Engineer: What surface does this nanobody cover on its target, a SIP domain-containing protein from Citricoccus? Numbering is sequential along each chain.

Target: MSGASHFLFVGDHRDVELIARILATLPDTSYGQVFIEVPSDQCIVPIAAPQGMTVHWLLNSPQDAPAAPGDRALQALNAWAVEWMADHLTGHDLPYLMWVGCHGNLGVSERCRDLSAVNGELHLHHPHFH

Starting binder: QVQLQQSGGGLVQAGGSLRLSCAASGRTDDVFVAGWFRQAPGKEREFVGGILLYFGYTTYADSVRGRFTISRDDAKATVYLQMNSLKPEDTAVYYCATSSRVDLSTSEEDYEIWGQGTQVTVSS

Predicted complex (target, then binder):
Amino acid sequence: MSGASHFLFVGDHRDVELIARILATLPDTSYGQVFIEVPSDQCIVPIAAPQGMTVHWLLNSPQDAPAAPGDRALQALNAWAVEWMADHLTGHDLPYLMWVGCHGNLGVSERCRDLSAVNGELHLHHPHFH
Amino acid sequence: QVQLQQSGGGLVQAGGSLRLSCAASGRTDDVFVAGWFRQAPGKEREFVGGILLYFGYTTYADSVRGRFTISRDDAKATVYLQMNSLKPEDTAVYYCATSSRVDLSTSEEDYEIWGQGTQVTVSS
Repeated sequence: MSGASHFLFVGDHRDVELIARILATLPDTSYGQVFIEVPSDQCIVPIAAPQGMTVHWLLNSPQDAPAAPGDRALQALNAWAVEWMADHLTGHDLPYLMWVGCHGNLGVSERCRDLSAVNGELHLHHPHFH
Repeated sequence: QVQLQQSGGGLVQAGGSLRLSCAASGRTDDVFVAGWFRQAPGKEREFVGGILLYFGYTTYADSVRGRFTISRDDAKATVYLQMNSLKPEDTAVYYCATSSRVDLSTSEEDYEIWGQGTQVTVSS
């Protein structure tokens, strides 16, 4: 794969190690966003990534249920989709490469399913559908 | 270390279909790309197609585009090559290969681990 590609990563604290490994292997021309939800700022770690990739750490609210992380990640996914995909959700040839973790969060899984159902050309991988 | 086991080859009539499998074992969490190559008798090994495993992005050589499809089964750590509308010129030994870089290369030297090869013979 040559040329620049737009990547999106969405995960929680359990996904950090895998996301970091993938980021370390990306071409230097890669750009995009990484959203990682963590239960505290003590979980924030340095992540090596191409210069065009921006890492956003999302802290849980005290009101969040700790057994079902991913609600902040879902909010970030929704906001990202509004910014980058709103005009393209029904189109073909979307230029995004997306990986979405957050195992066990039903809202995240439903959102990934909805995005994939609206656009069959979307390159989105969510390994833990329900 | 990753090991690749191929299956699914054989003899098929022109116009037929065949599905090749490439099952990975060992430590597969660093495998980010899978590619398919083929080598016909007396010819150089050539790229057929490949997949970015964590994104599902696929690409194909022009000679097979629209006829061959790559897919994966993450639970089985297996990559498939579905070959439709087969022609006698598709006769070759097919190889799967993997890479630990997120870069879909068509050059065989960029692939680190190789399967044993699967014979596909398409009769006219």

Analyst: A largely hydrophobic patch, spanning a helix with L18, R21, I22 and T25, strands with F7, F9 and L97 to W99, and loops including H123 to H125. All structures and outcomes here are computed, not measured.

Engineer: What does F to I at binder position 55, in CDR2, do to binding?

Analyst: It greatly weakens predicted binding. F55 nestles among target F7, F9, I22, L97, M98 and W99, whereas the mutant has no reliable pose. Isoleucine probably cannot fill the ring's place.

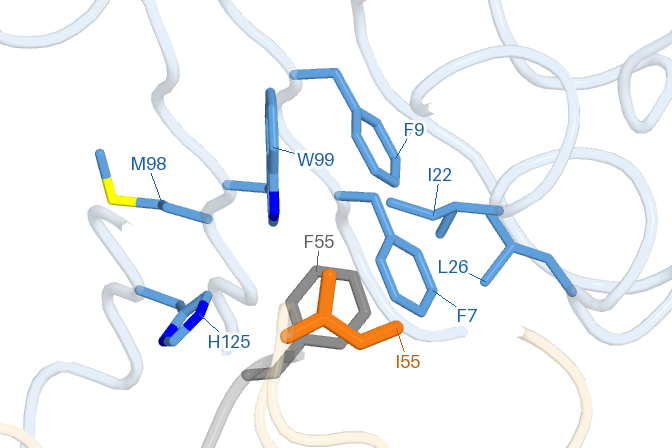
F to I at 55 near target F7, F9, I22 and W99, with the old side chain gray, the new orange and target residues blue. These views use one predicted model apiece and draw its polar contacts as dashes; the text follows the consensus of the predictions, so the two can differ.

Engineer: What would you expect from G to N at position 56?

Analyst: Expect much stronger binding. Glycine only grazes target H123, while asparagine hydrogen-bonds to the backbone of target L124, plausibly anchoring CDR2. Binder D29 also gains packing against target R21, though binder R72 loses its hydrogen bond to target H125. This becomes the parent sequence.

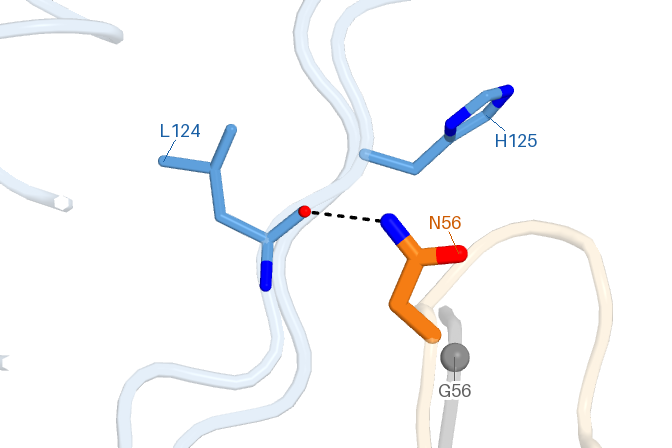
G to N at 56, with target L124 and H125.

Engineer: On that parent, what does F to I at position 55 do to the strength of the complex?

Analyst: The prediction is again far weaker, with no dependable pose. N56 apparently cannot compensate for losing the ring.

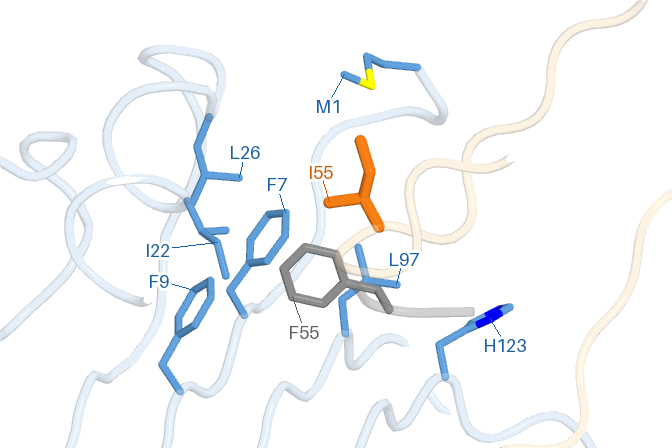
F to I at 55, with target F7, F9, I22 and L97.

Engineer: How does L to Y at position 52 affect binding?

Analyst: It weakens modelled binding. Leucine rests against target M1, while tyrosine only brushes T25 and L26. Binder R72 regains target H125, but CDR3's V102 and L104 lose backbone hydrogen bonds to target T25 and M1. The larger ring may displace that loop.

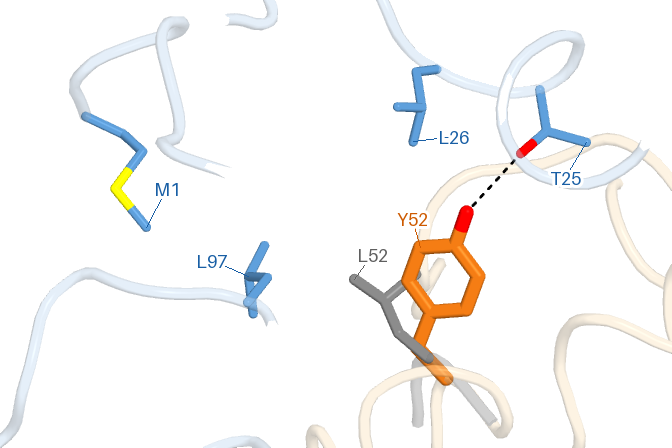
L to Y at 52, with target M1, T25 and L26.

Engineer: What would you expect from F to Y at position 55?

Analyst: Expect far weaker binding, with no trustworthy pose. The ring remains, but its added hydroxyl probably fits poorly among the target's hydrophobic side chains.

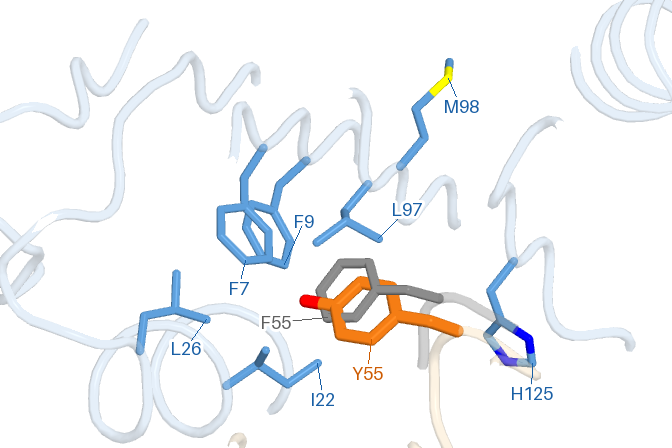
F to Y at 55, with target F7, F9, I22 and L97.

Engineer: What do L to V at position 53 and Y to S at position 54 do to the complex?

Analyst: They weaken it in the prediction. Either residue at 53 hardly reaches target H125. Y54 lies against target L18, I22 and W99, whereas serine makes only glancing contacts, and binder N56 loses its bond to target L124. I suspect the missing ring, but the mutations come together.

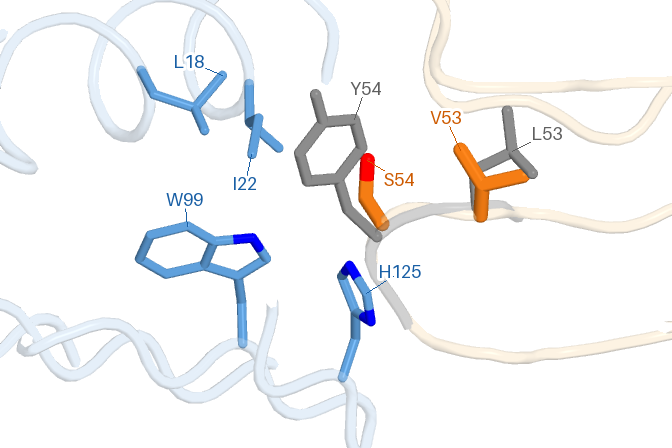
L to V at 53 and Y to S at 54, with target L18, I22, W99 and H125.

Engineer: What does L to M at position 53 do to binding?

Analyst: Nothing notable; predicted binding holds steady. Methionine, like leucine, only skims target H125. Binder F55 and N56 gain backbone hydrogen bonds to target L124 and H123, while D29 loses packing on target R21. The parent sequence stays.

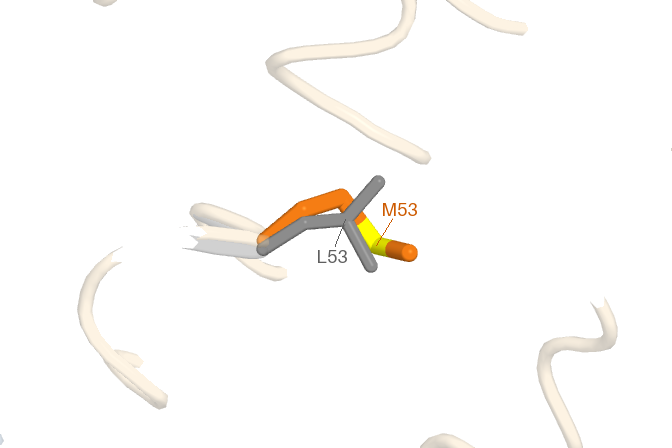
L to M at 53, with no target residue close enough to draw.

Engineer: What would you expect from L to G at position 52 with L to F at position 53?

Analyst: Expect much weaker binding, and no reliable pose. Glycine removes the side chain that meets target M1, and phenylalanine adds bulk where leucine scarcely reaches the target. Either might disturb CDR2.

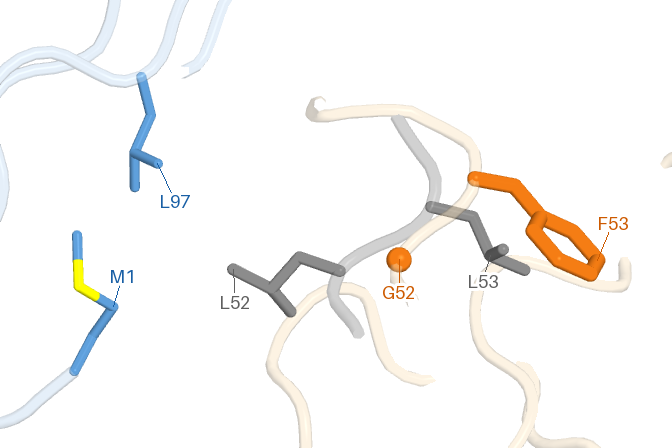
L to G at 52 and L to F at 53, with target M1 and L97.

Engineer: What does N to H at position 56 do to the strength of the complex?

Analyst: It is predicted to weaken it. Histidine keeps the hydrogen bond to target L124 and adds others to H123 and H125, though binder D29 loses packing on target R21. The contacts don't explain the decline.

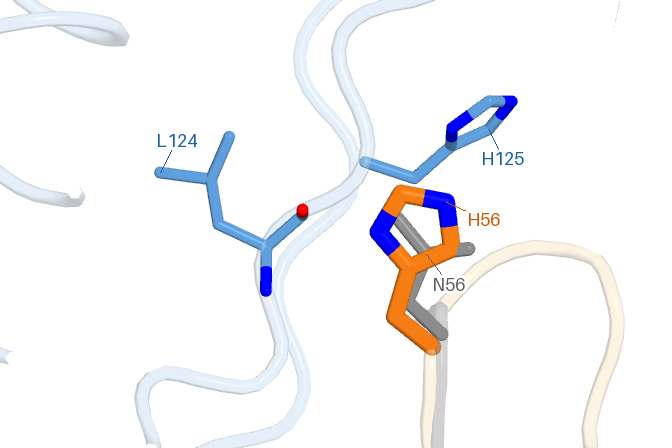
N to H at 56, with target L124 and H125.

Engineer: How do F to V at position 32, in CDR1, and Y to T at position 57 affect binding?

Analyst: They weaken computed binding. F32 covers target R21, I22 and T25, while valine reaches only T25. Threonine hydrogen-bonds to target H123 but gives up tyrosine's contact with L97. Binder L52 and L104 also let go of target M1. Reduced coverage may be responsible, with neither mutation isolated.

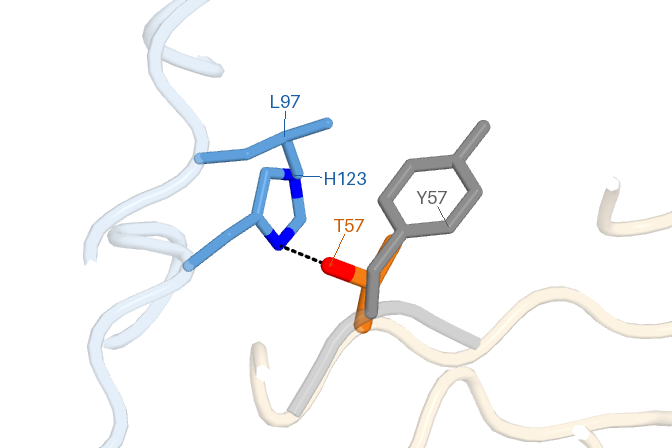
Y to T at 57, with target L97 and H123.

Engineer: What would you expect from F to S at position 55?

Analyst: Expect far weaker binding, without a credible pose. Small, polar serine would presumably leave the target's hydrophobic cluster uncovered.

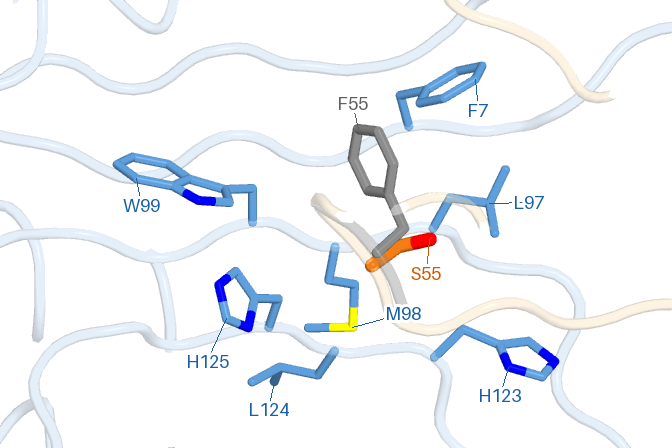
F to S at 55, laid onto the parent's pose, with target F7, L97, M98 and W99.

Engineer: What does Y to W at position 57 do to the complex?

Analyst: It weakens the modelled complex. Both rings lie against target L97 and H123, but with tryptophan, binder V102 and L104 lose their backbone bonds to target T25 and M1. The extra bulk may shift how the binder sits.

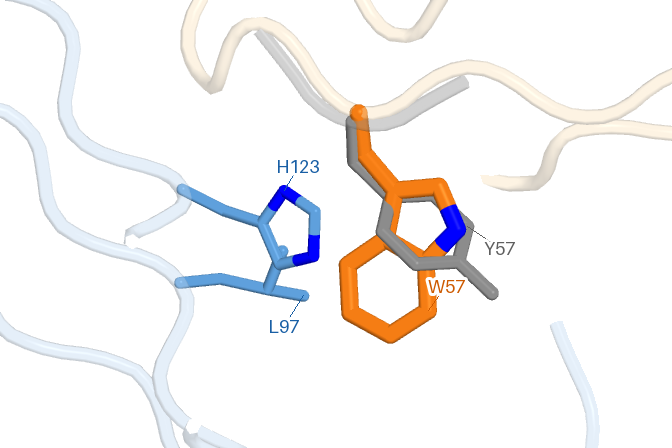
Y to W at 57, with target L97 and H123.

Engineer: What does Y to F at position 54 do to binding?

Analyst: Predicted binding weakens. Phenylalanine still meets target L18, I22 and W99, yet those same CDR3 backbone bonds disappear. The hydroxyl seems to matter, although the contacts don't show why.

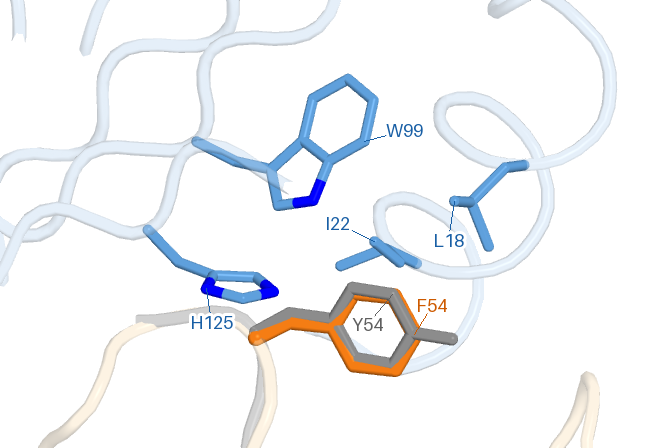
Y to F at 54, with target L18, I22 and W99.

Engineer: What would you expect from Y to K at position 54?

Analyst: Expect much weaker binding, with no dependable pose. Lysine puts a flexible, charged chain where a ring covers target L18, I22 and W99, probably a poor match.

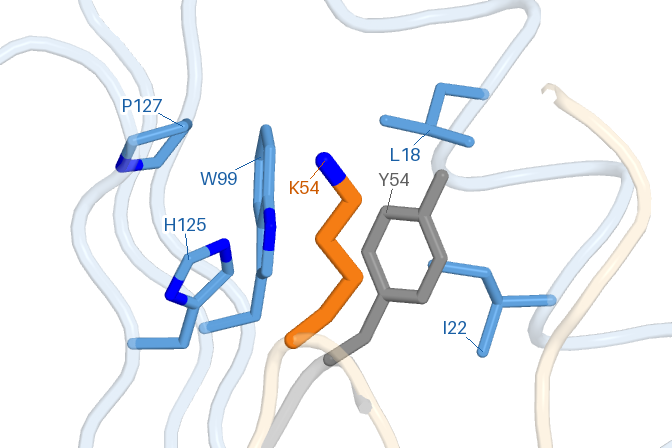
Y to K at 54, laid onto the parent's pose, with target L18, I22 and W99.

Engineer: And what does Y to R at position 54 do to the complex?

Analyst: It too is predicted to weaken it greatly, leaving the pose unresolved. Arginine's flat tip can stack on tryptophan, but its charge likely suits this hydrophobic spot no better than lysine's.

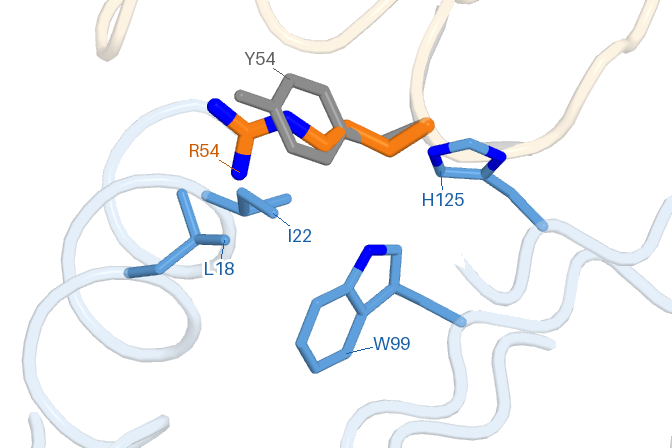
Y to R at 54, laid onto the parent's pose, with target L18, I22 and W99.

Engineer: What do Y to K at position 57 and V to S at position 102 do to binding?

Analyst: They strengthen predicted binding. Lysine's long chain keeps tyrosine's contacts with target L97 and H123. Serine retains valine's packing and backbone bond at target T25, and adds another hydrogen bond to it. Binder F55 gains a backbone bond to target L124, while L104 loses its bond to target M1. Neither mutation can take sole credit, and both enter the parent sequence.

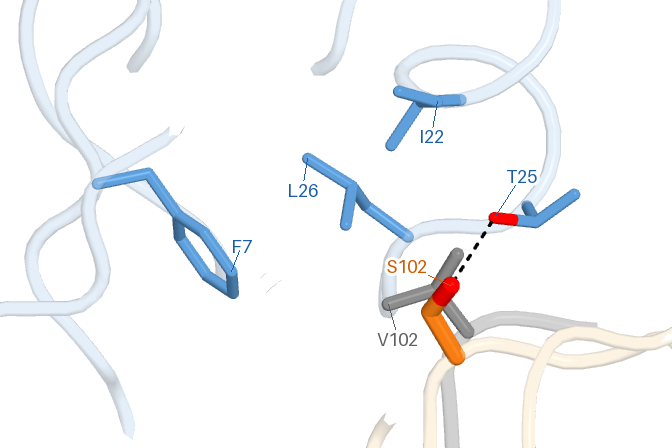
V to S at 102, with target I22, T25 and L26.

Engineer: What would you expect from L to T at position 53?

Analyst: Expect stronger binding. Threonine, like leucine, hardly meets target H125, so the effect is probably indirect. Binder N56 now packs against H125 and framework D74 hydrogen-bonds to it, though D29 loses a backbone bond to target R21. The mutation is kept.

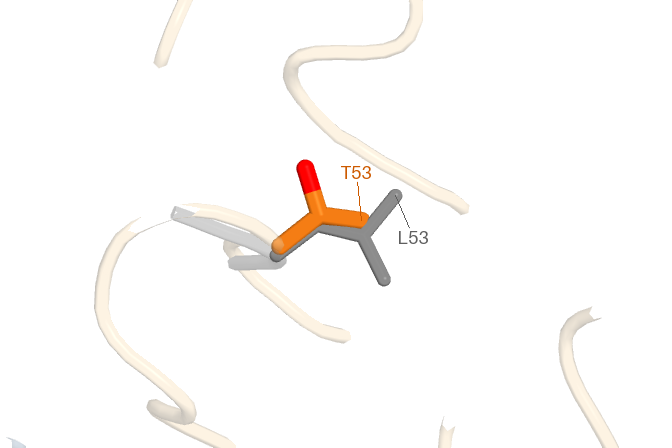
L to T at 53, with no target residue close enough to draw.

Engineer: Which design is best overall?

Analyst: This last one, combining T53, N56, K57 and S102. It has a confidently modelled interface and is predicted to bind far better than the start.

Final binder: QVQLQQSGGGLVQAGGSLRLSCAASGRTDDVFVAGWFRQAPGKEREFVGGILTYFNKTTYADSVRGRFTISRDDAKATVYLQMNSLKPEDTAVYYCATSSRSDLSTSEEDYEIWGQGTQVTVSS

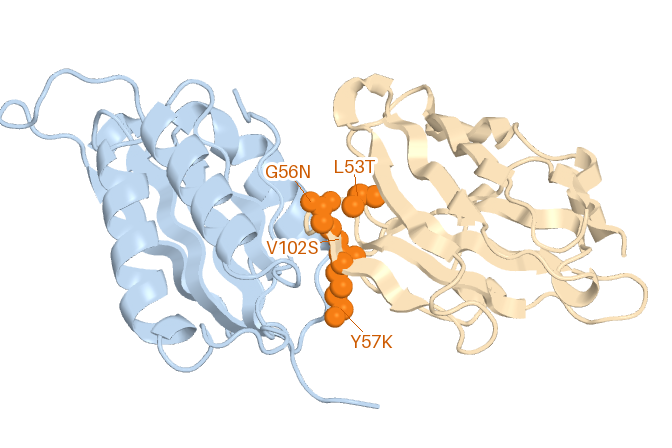
The final complex, with the target pale blue, the binder pale orange and mutated side chains as orange spheres.

Engineer: So what does this target want from a binder?

Analyst: The predictions favor an aromatic core in CDR2: phenylalanine at 55 against the target's hydrophobic cluster, and tyrosine at 54 over target L18, I22 and W99. In CDR1, the best design keeps F32 on the helix and salt bridges from D29 and D30 to target R21.

Around that core, they favor polar side chains: asparagine at 56 for the target's L124 backbone, threonine at 53, and lysine at 57 paired with serine at 102, which hydrogen-bonds to target T25.

They argue against isoleucine, tyrosine or serine at 55, positive charge or loss of the hydroxyl at 54, and bulkier rings at 52 or 57. Histidine at 56 shows that extra hydrogen bonds alone need not improve predicted binding.